Mutating a nanobody against ribosomal silencing factor RsfS

The starting design was a nanobody modelled with all three binding loops, CDR1 to CDR3, against the bacterial ribosomal silencing factor RsfS. Every structure and every effect on binding described here came from computer prediction rather than measurement.

Target sequence: MVDSELLVTRAIQIAHDKKAENVKVLDVSERIQIADYFVICTVQNRRQAQAICSEIDYEMKHSKVPKARIEGFDSGWWILLDYDIVVIHVFHEEARDYYDLESLWADATDITERFASALDAPAAKSDDEANRD

Starting nanobody: QVQLVESGGGLVQAGASLRLSCAASGSIYDSLGSIMGWYRQAPGKQRELVAAISLAYGFTNYADSVKGRFTISRDRAKNMVYLQMNSLKPEDTAVYYCNFLRNPESGPYGSWGQGTQVTVSS

The predicted pose of the binder on its target:
Amino acid sequence: MVDSELLVTRAIQIAHDKKAENVKVLDVSERIQIADYFVICTVQNRRQAQAICSEIDYEMKHSKVPKARIEGFDSGWWILLDYDIVVIHVFHEEARDYYDLESLWADATDITERFASALDAPAAKSDDEANRD
Amino acid sequence: QVQLVESGGGLVQAGASLRLSCAASGSIYDSLGSIMGWYRQAPGKQRELVAAISLAYGFTNYADSVKGRFTISRDRAKNMVYLQMNSLKPEDTAVYYCNFLRNPESGPYGSWGQGTQVTVSS
Repeated sequence: MVDSELLVTRAIQIAHDKKAENVKVLDVSERIQIADYFVICTVQNRRQAQAICSEIDYEMKHSKVPKARIEGFDSGWWILLDYDIVVIHVFHEEARDYYDLESLWADATDITERFASALDAPAAKSDDEANRD
Repeated sequence: QVQLVESGGGLVQAGASLRLSCAASGSIYDSLGSIMGWYRQAPGKQRELVAAISLAYGFTNYADSVKGRFTISRDRAKNMVYLQMNSLKPEDTAVYYCNFLRNPESGPYGSWGQGTQVTVSS
């Protein structure tokens, strides 16, 4: 079975490492039946969005996570990776500004602090970095 | 390409209710990233978001000025989205537009309806 919190942790580490801004984790399990968590981040350009998506896809494949349904990759405007219990949203900042898309989830519970160590990763984790899992 | 038609506007007294409808002439439920929104524009003001709904996931968002009074809803069978407007105030007077955004192909521009006038008199 896929560990949803491990999946979230990996996704936000990748987003952070690739300089995404406004990384958030939302608990959506009380609002919808098909997902537990949304991961949301904002990027400044198409290439950054595509790089985050590709690295997440690569990491999950090597962790034996079933393949996501991916939408919006070519445009880089709003890339969505749907792993069923976790859905990852990579927003171009232009999309965020035009439609205020991050506000769409504003009434879901923000649980980003539960994953704060992944966002503030300390230096010198050589064994963990070398193995990646 | 989706065509959108709003209906349900009109002239009402303060405190009344109206229900706006947005009928779509194409598939609006074929993408996980599909968003339908209601916007409004009063004379001399910028167009502003009133309410939005994620068509796949059902999440909703509302402008602070309408929270608790307006409700956005969807009807997949009829290919429609509604805005129930209760306790209407004169400041709700505007042209109301629906907008459909399909994630993979749309970018920021989406499809717009032509609008329906809502006028609330005191």

Residues are numbered sequentially along each chain, without an antibody scheme. In CDR1, the binder's Leu32 lay across the target's Arg69, Glu71, Leu80 and Asp82. In CDR2, Tyr57 and Phe59 covered a greasy patch around the target's Ile32 and Phe38, while CDR3 reached the target's Trp77, Trp78, Tyr98 and Tyr99. Each step mutated the template, meaning the best design so far, and was compared with it.

The first step changed glycine 107 to serine, with no real predicted change. This CDR3 glycine had grazed the target's Trp77, and serine only grazed its Tyr99, suggesting a peripheral position. The template stayed.

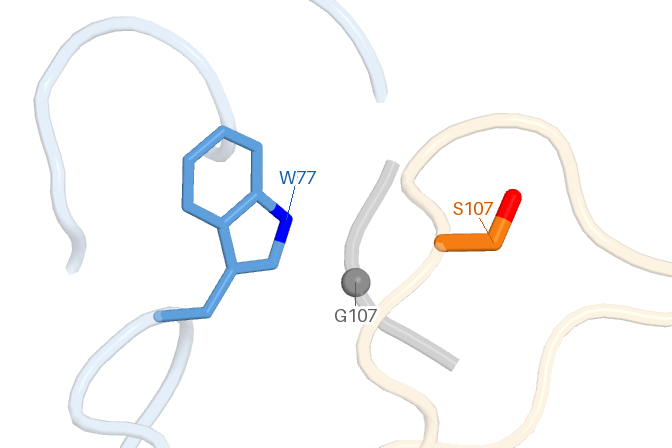
Glycine 107 to serine near the target's Trp77, with old side chains gray, new ones orange and target residues blue. Each close-up shows one of several predicted models, with close polar atoms joined by dashes; the text follows the consensus of the predictions, so the two can differ.

Phenylalanine 59 to glutamine, asparagine 99 to arginine and glycine 107 to aspartate together left the score about level, and were not kept. Gln59 gave up the ring's packing on the target's Val28 and Phe38 but hydrogen-bonded to its Arg31. In CDR3, Arg99 added a bond to the target's Tyr98, and Asp107 made no lasting contact. New polar contacts may have offset the lost packing.

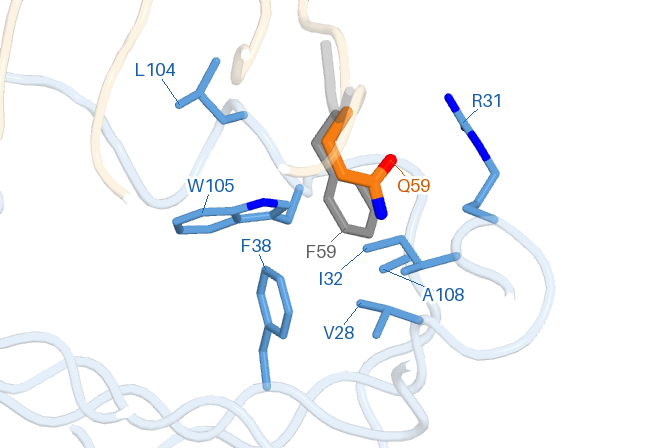
Phenylalanine 59 to glutamine beside the target's Arg31, Ile32, Phe38 and Trp105.

Next came leucine 32 to arginine, glycine 33 to valine and tyrosine 57 to valine, for a predicted loss. The variant could not be placed reliably on the target, so its contacts were unknown. It had replaced two broadly packed side chains and a glycine whose backbone bonded to the target's Glu71, and any of these could have mattered. It was discarded.

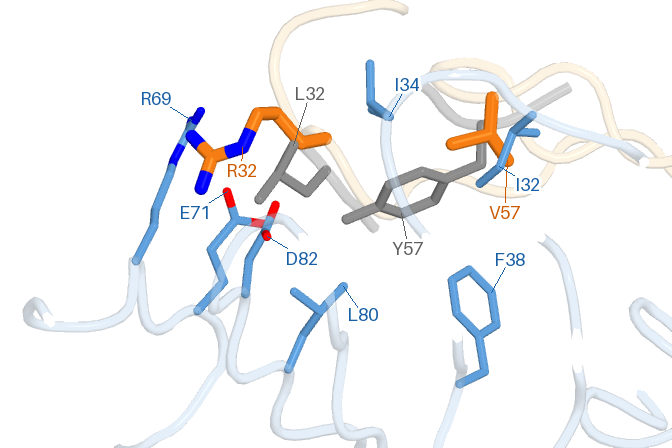
Leucine 32 to arginine and tyrosine 57 to valine, laid onto the template's pose near the target's Phe38, Glu71 and Asp82.

Tyrosine 57 to phenylalanine scored much like the template. Removing the hydroxyl removed a hydrogen bond to the target's Asp82, and the ring now lay on the target's Ile34 and Phe38. That bond therefore appeared dispensable while an aromatic ring remained. Tyrosine was retained.

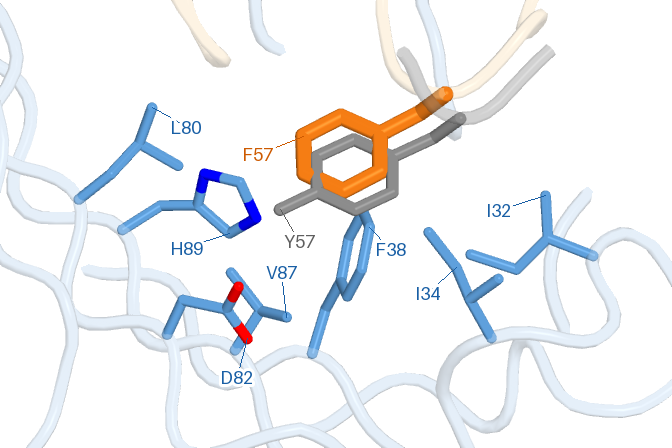
Tyrosine 57 to phenylalanine among the target's Ile34, Phe38 and Asp82.

Changing threonine 60 to serine in CDR2 was also predicted to be neutral. Threonine had only skimmed the target, whereas serine's backbone bonded to the target's Arg31. Meanwhile the binder's Pro108 lost its hold on the target's Tyr98, perhaps cancelling the benefit. The template was unchanged.

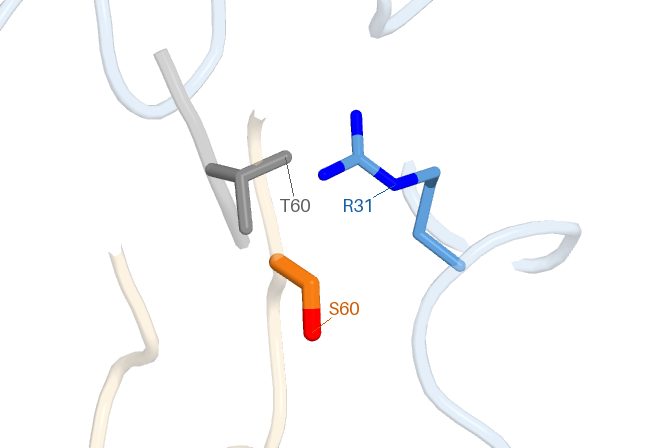
Threonine 60 to serine beside the target's Arg31.

A variant combining serine 31 to histidine, tyrosine 57 to lysine and proline 108 to isoleucine was inferior by the score and was dropped. No dependable binding arrangement emerged. The original residues had engaged the target's Glu71, Phe38 and Trp77, respectively, so all three loops were disturbed at once and no single cause could be assigned.

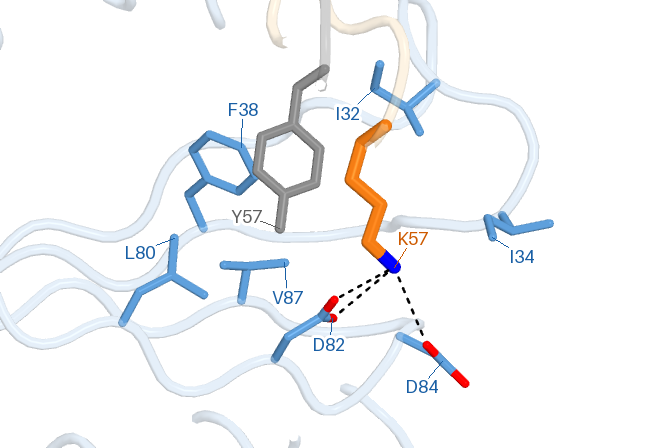
Tyrosine 57 to lysine near the target's Ile32, Phe38 and Asp82.

Phenylalanine 59 to leucine, proline 104 to glutamate and serine 106 to threonine brought a large predicted gain. The smaller Leu59 still packed against the target's Arg31, Ile32, Phe38 and Trp105. In CDR3, where proline had made only glancing contact, Glu104 rested on the target's Glu71 and bonded to the backbone of its Gly72, while Thr106 just brushed the target's Trp77. The binder's Asn103 and Asn99 also gained bonds, although Ser31 and Pro108 each lost one. Replacing a rigid proline may have let the loop settle closer, but the credit belonged to the set. All three entered the template.

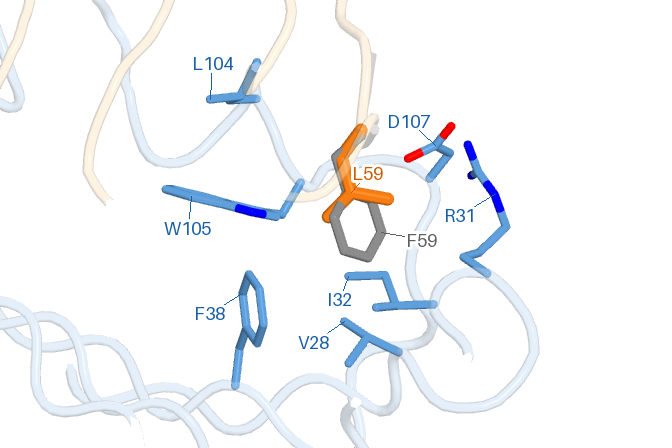
Phenylalanine 59 to leucine against the target's Arg31, Ile32, Phe38 and Trp105.

A predicted loss followed from leucine 101 to phenylalanine, threonine 106 to isoleucine and tyrosine 109 to phenylalanine, all in CDR3. Phe101 kept packing on the target's Trp78 and Tyr99 but left its Trp77, and Ile106 had no stable partner. Phe109, lacking a hydroxyl, lost the bond to the target's Glu94. Bonds to the target's Tyr99 from the binder's Asn99 and Gly110 vanished too, so a thinner polar network was a plausible cause. None was kept.

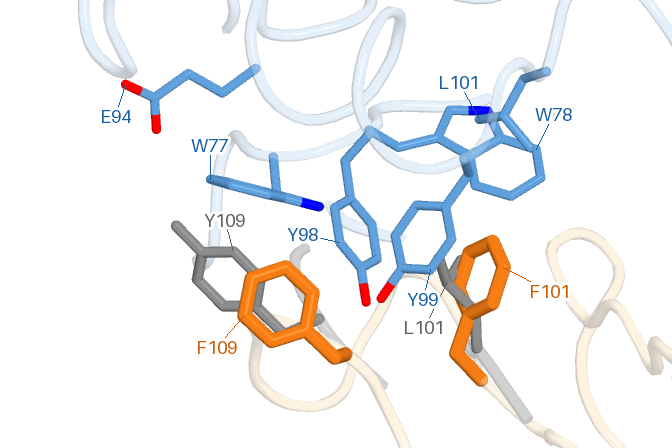
Leucine 101 and tyrosine 109, each to phenylalanine, near the target's Trp78, Glu94, Tyr98 and Tyr99.

Leucine 32 to valine, on its own, was far inferior by the score. Leucine had spanned four target residues and bonded through its backbone to the target's Glu71, whereas valine reached only the target's Leu80. The binder's Tyr57 and Leu59 also lost some packing. Both side chains are hydrophobic, so leucine's length and shape seemed to be what seated this region. Leucine stayed.

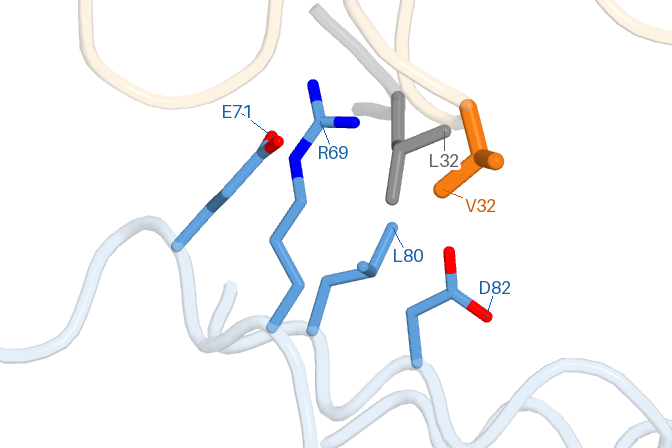
Leucine 32 to valine over the target's Arg69, Glu71, Leu80 and Asp82.

With serine 54 to tyrosine, the design was superior by the score. This CDR2 serine had scarcely reached the target's Leu104. Tyrosine packed against the target's Phe38, Trp78, His89 and Trp105 and hydrogen-bonded to that histidine. It apparently filled a vacant aromatic pocket with a polar partner in it, outweighing the contacts that the binder's Asn99 lost. Tyr54 joined the template.

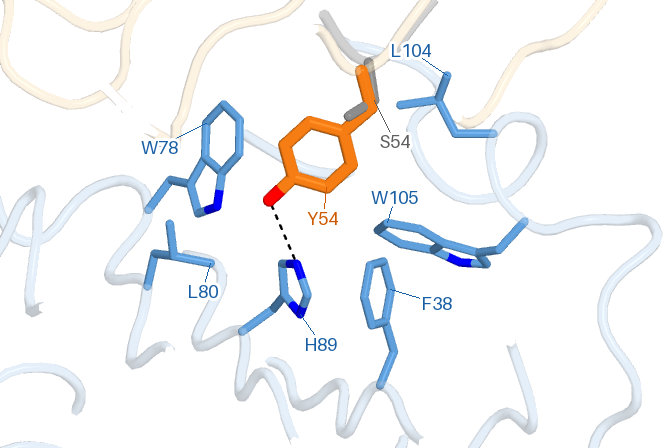
Serine 54 to tyrosine among the target's Phe38, Trp78, His89 and Trp105.

The next step, isoleucine 53 to arginine, tyrosine 57 to phenylalanine and glycine 110 to glutamate, gave a predicted loss and was rejected. Arg53 found no partner, Phe57 kept its packing without the bond to the target's Asp82, and Glu110 bonded to the target's Tyr98. The binder's Leu59, Leu101 and Asn103 each lost a contact. Since Phe57 had been neutral in an earlier template, the new charges were the likelier cause, though neither was tested alone.

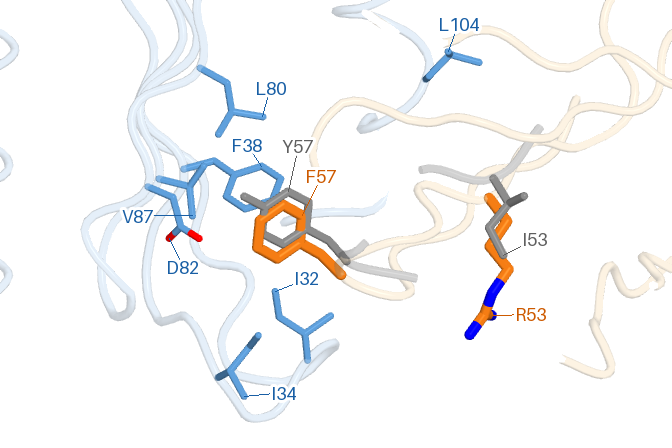
Tyrosine 57 to phenylalanine and isoleucine 53 to arginine, with the target's Phe38, Asp82 and Leu104.

Glycine 110 to arginine made little difference to the score. At a CDR3 position previously without steady contact, arginine bonded to the backbone of the target's Tyr98. However, the binder's Glu104 lost its bond to the target's Gly72 and Glu105 gained one, suggesting that contacts were mostly reshuffled. Glycine remained.

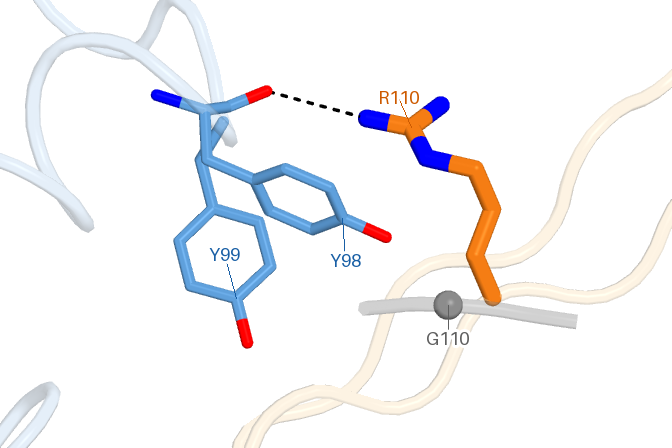
Glycine 110 to arginine beside the target's Tyr98 and Tyr99.

Glycine 33 to isoleucine, glutamate 104 to threonine and glycine 110 to glutamate were jointly inferior by the score. Ile33 packed on the target's Glu71, Trp78 and Leu80 but lacked glycine's backbone bond to Glu71. Thr104 lost the grip on the target's Gly72, Glu110 hardly met the target, and the binder's Asn103 left the target's Glu71. Added packing apparently could not replace these backbone bonds, and the template stood.

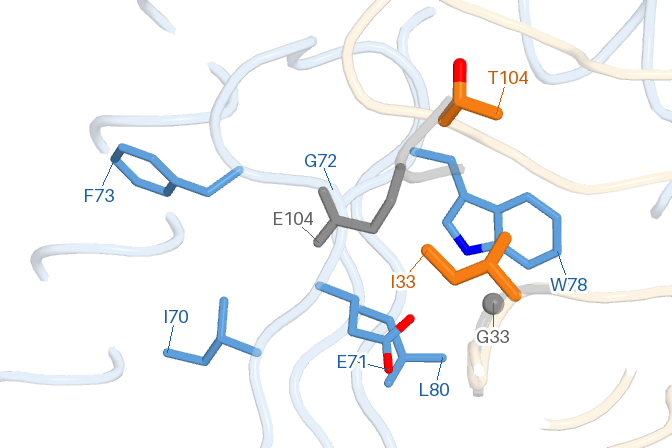
Glycine 33 to isoleucine and glutamate 104 to threonine near the target's Glu71, Gly72 and Trp78.

Alanine 52 to isoleucine, leucine 59 to glycine and glutamate 104 to glutamine produced a predicted loss. In CDR2, Ile52 packed more fully on the target's Leu104, but Gly59 had no side chain to cover the target's Ile32 and Phe38. Gln104 made no bond to the target's Gly72, and the binder's Tyr54 lost its bond to the target's His89. Any of these lost contacts could have contributed, and the set was abandoned.

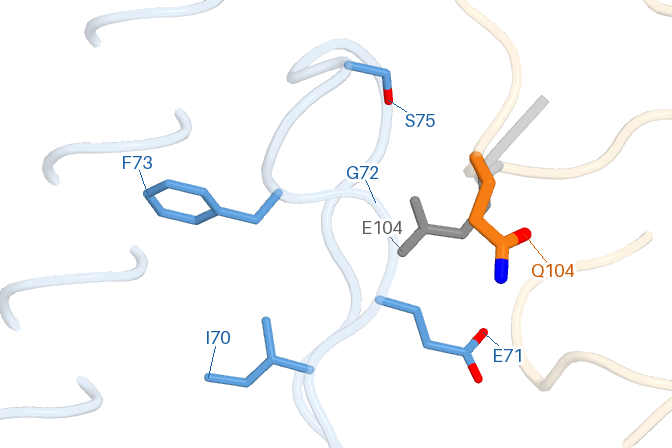
Glutamate 104 to glutamine beside the target's Glu71, Gly72 and Ser75.

The score judged serine 34 to glutamate, isoleucine 53 to leucine and tyrosine 57 to glycine inferior as a group. Positions 34 and 53 stayed marginal. Gly57 surrendered nearly all the ring's contacts, and the binder's Leu32 slipped off the target's Arg69 and Glu71. The missing ring was the most plausible explanation, and nothing was carried forward.

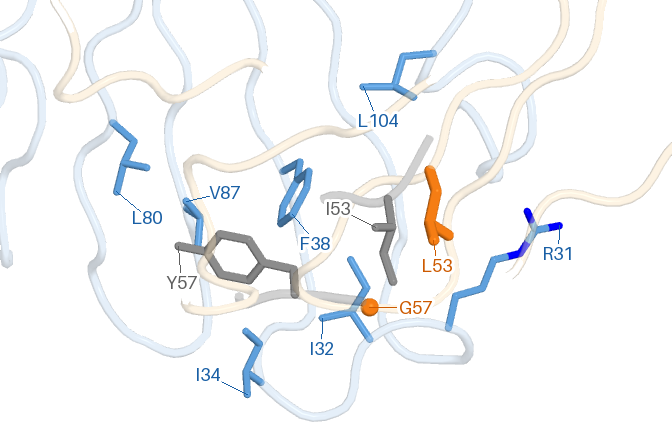
Tyrosine 57 to glycine and isoleucine 53 to leucine, with the target's Ile32, Phe38, Val87 and Leu104.

Tyrosine 54 to tryptophan resulted in a predicted loss. Tryptophan touched the same pocket residues plus the target's Leu104, but made no bond to its His89. The binder's neighboring Tyr57 also lost the target's Asp82 and Val87. The larger ring probably crowded the site, and tyrosine was kept.

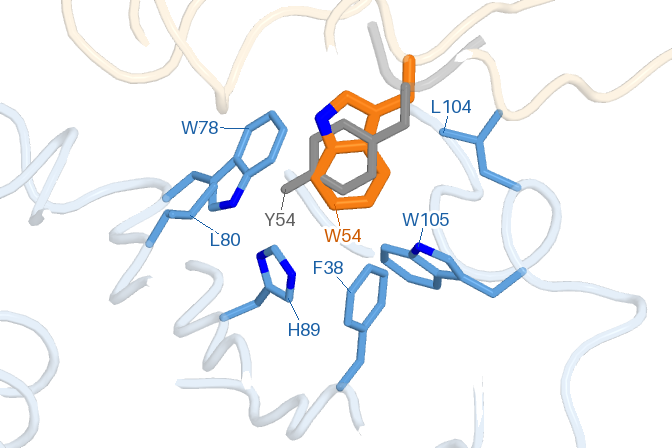
Tyrosine 54 to tryptophan among the target's Phe38, Trp78, His89 and Trp105.

The best design thus carried serine 54 to tyrosine, phenylalanine 59 to leucine, proline 104 to glutamate and serine 106 to threonine. It was far superior to the start by the score, although its interface was predicted with only moderate confidence.

Final nanobody: QVQLVESGGGLVQAGASLRLSCAASGSIYDSLGSIMGWYRQAPGKQRELVAAIYLAYGLTNYADSVKGRFTISRDRAKNMVYLQMNSLKPEDTAVYYCNFLRNEETGPYGSWGQGTQVTVSS

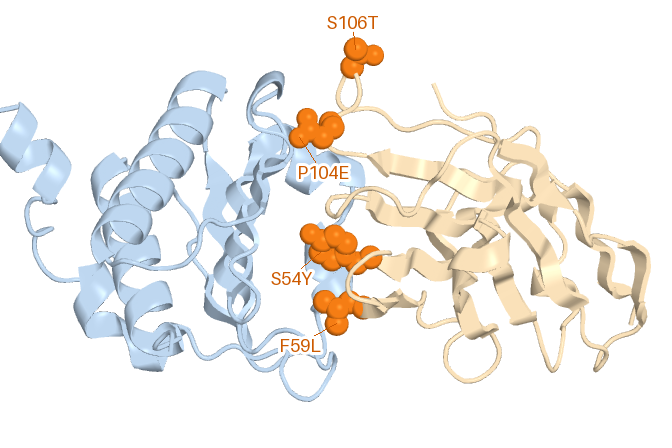
The whole final complex, with the target pale blue, the binder pale orange and side chains that differ from the start as orange spheres.

Against RsfS, the predictions favored leucine at binder position 32, spanning the target's Glu71 and Leu80, and tyrosine at 54, packing among the target's aromatic residues and bonding to its His89. Single mutations supported both. With less direct evidence, they favored an aromatic ring at 57 and a side chain such as leucine at 59 over the target's Ile32 and Phe38. They also favored keeping the binder's Gly33, Asn103 and Glu104 bonded around the target's Glu71 and Gly72, with Leu101, Pro108 and Tyr109 against the target's tryptophans and tyrosines. They disfavored valine at 32, tryptophan at 54 and combinations that stripped 57 or 59 to glycine, while single mutations at the peripheral positions 60, 107 and 110 offered no predicted gain.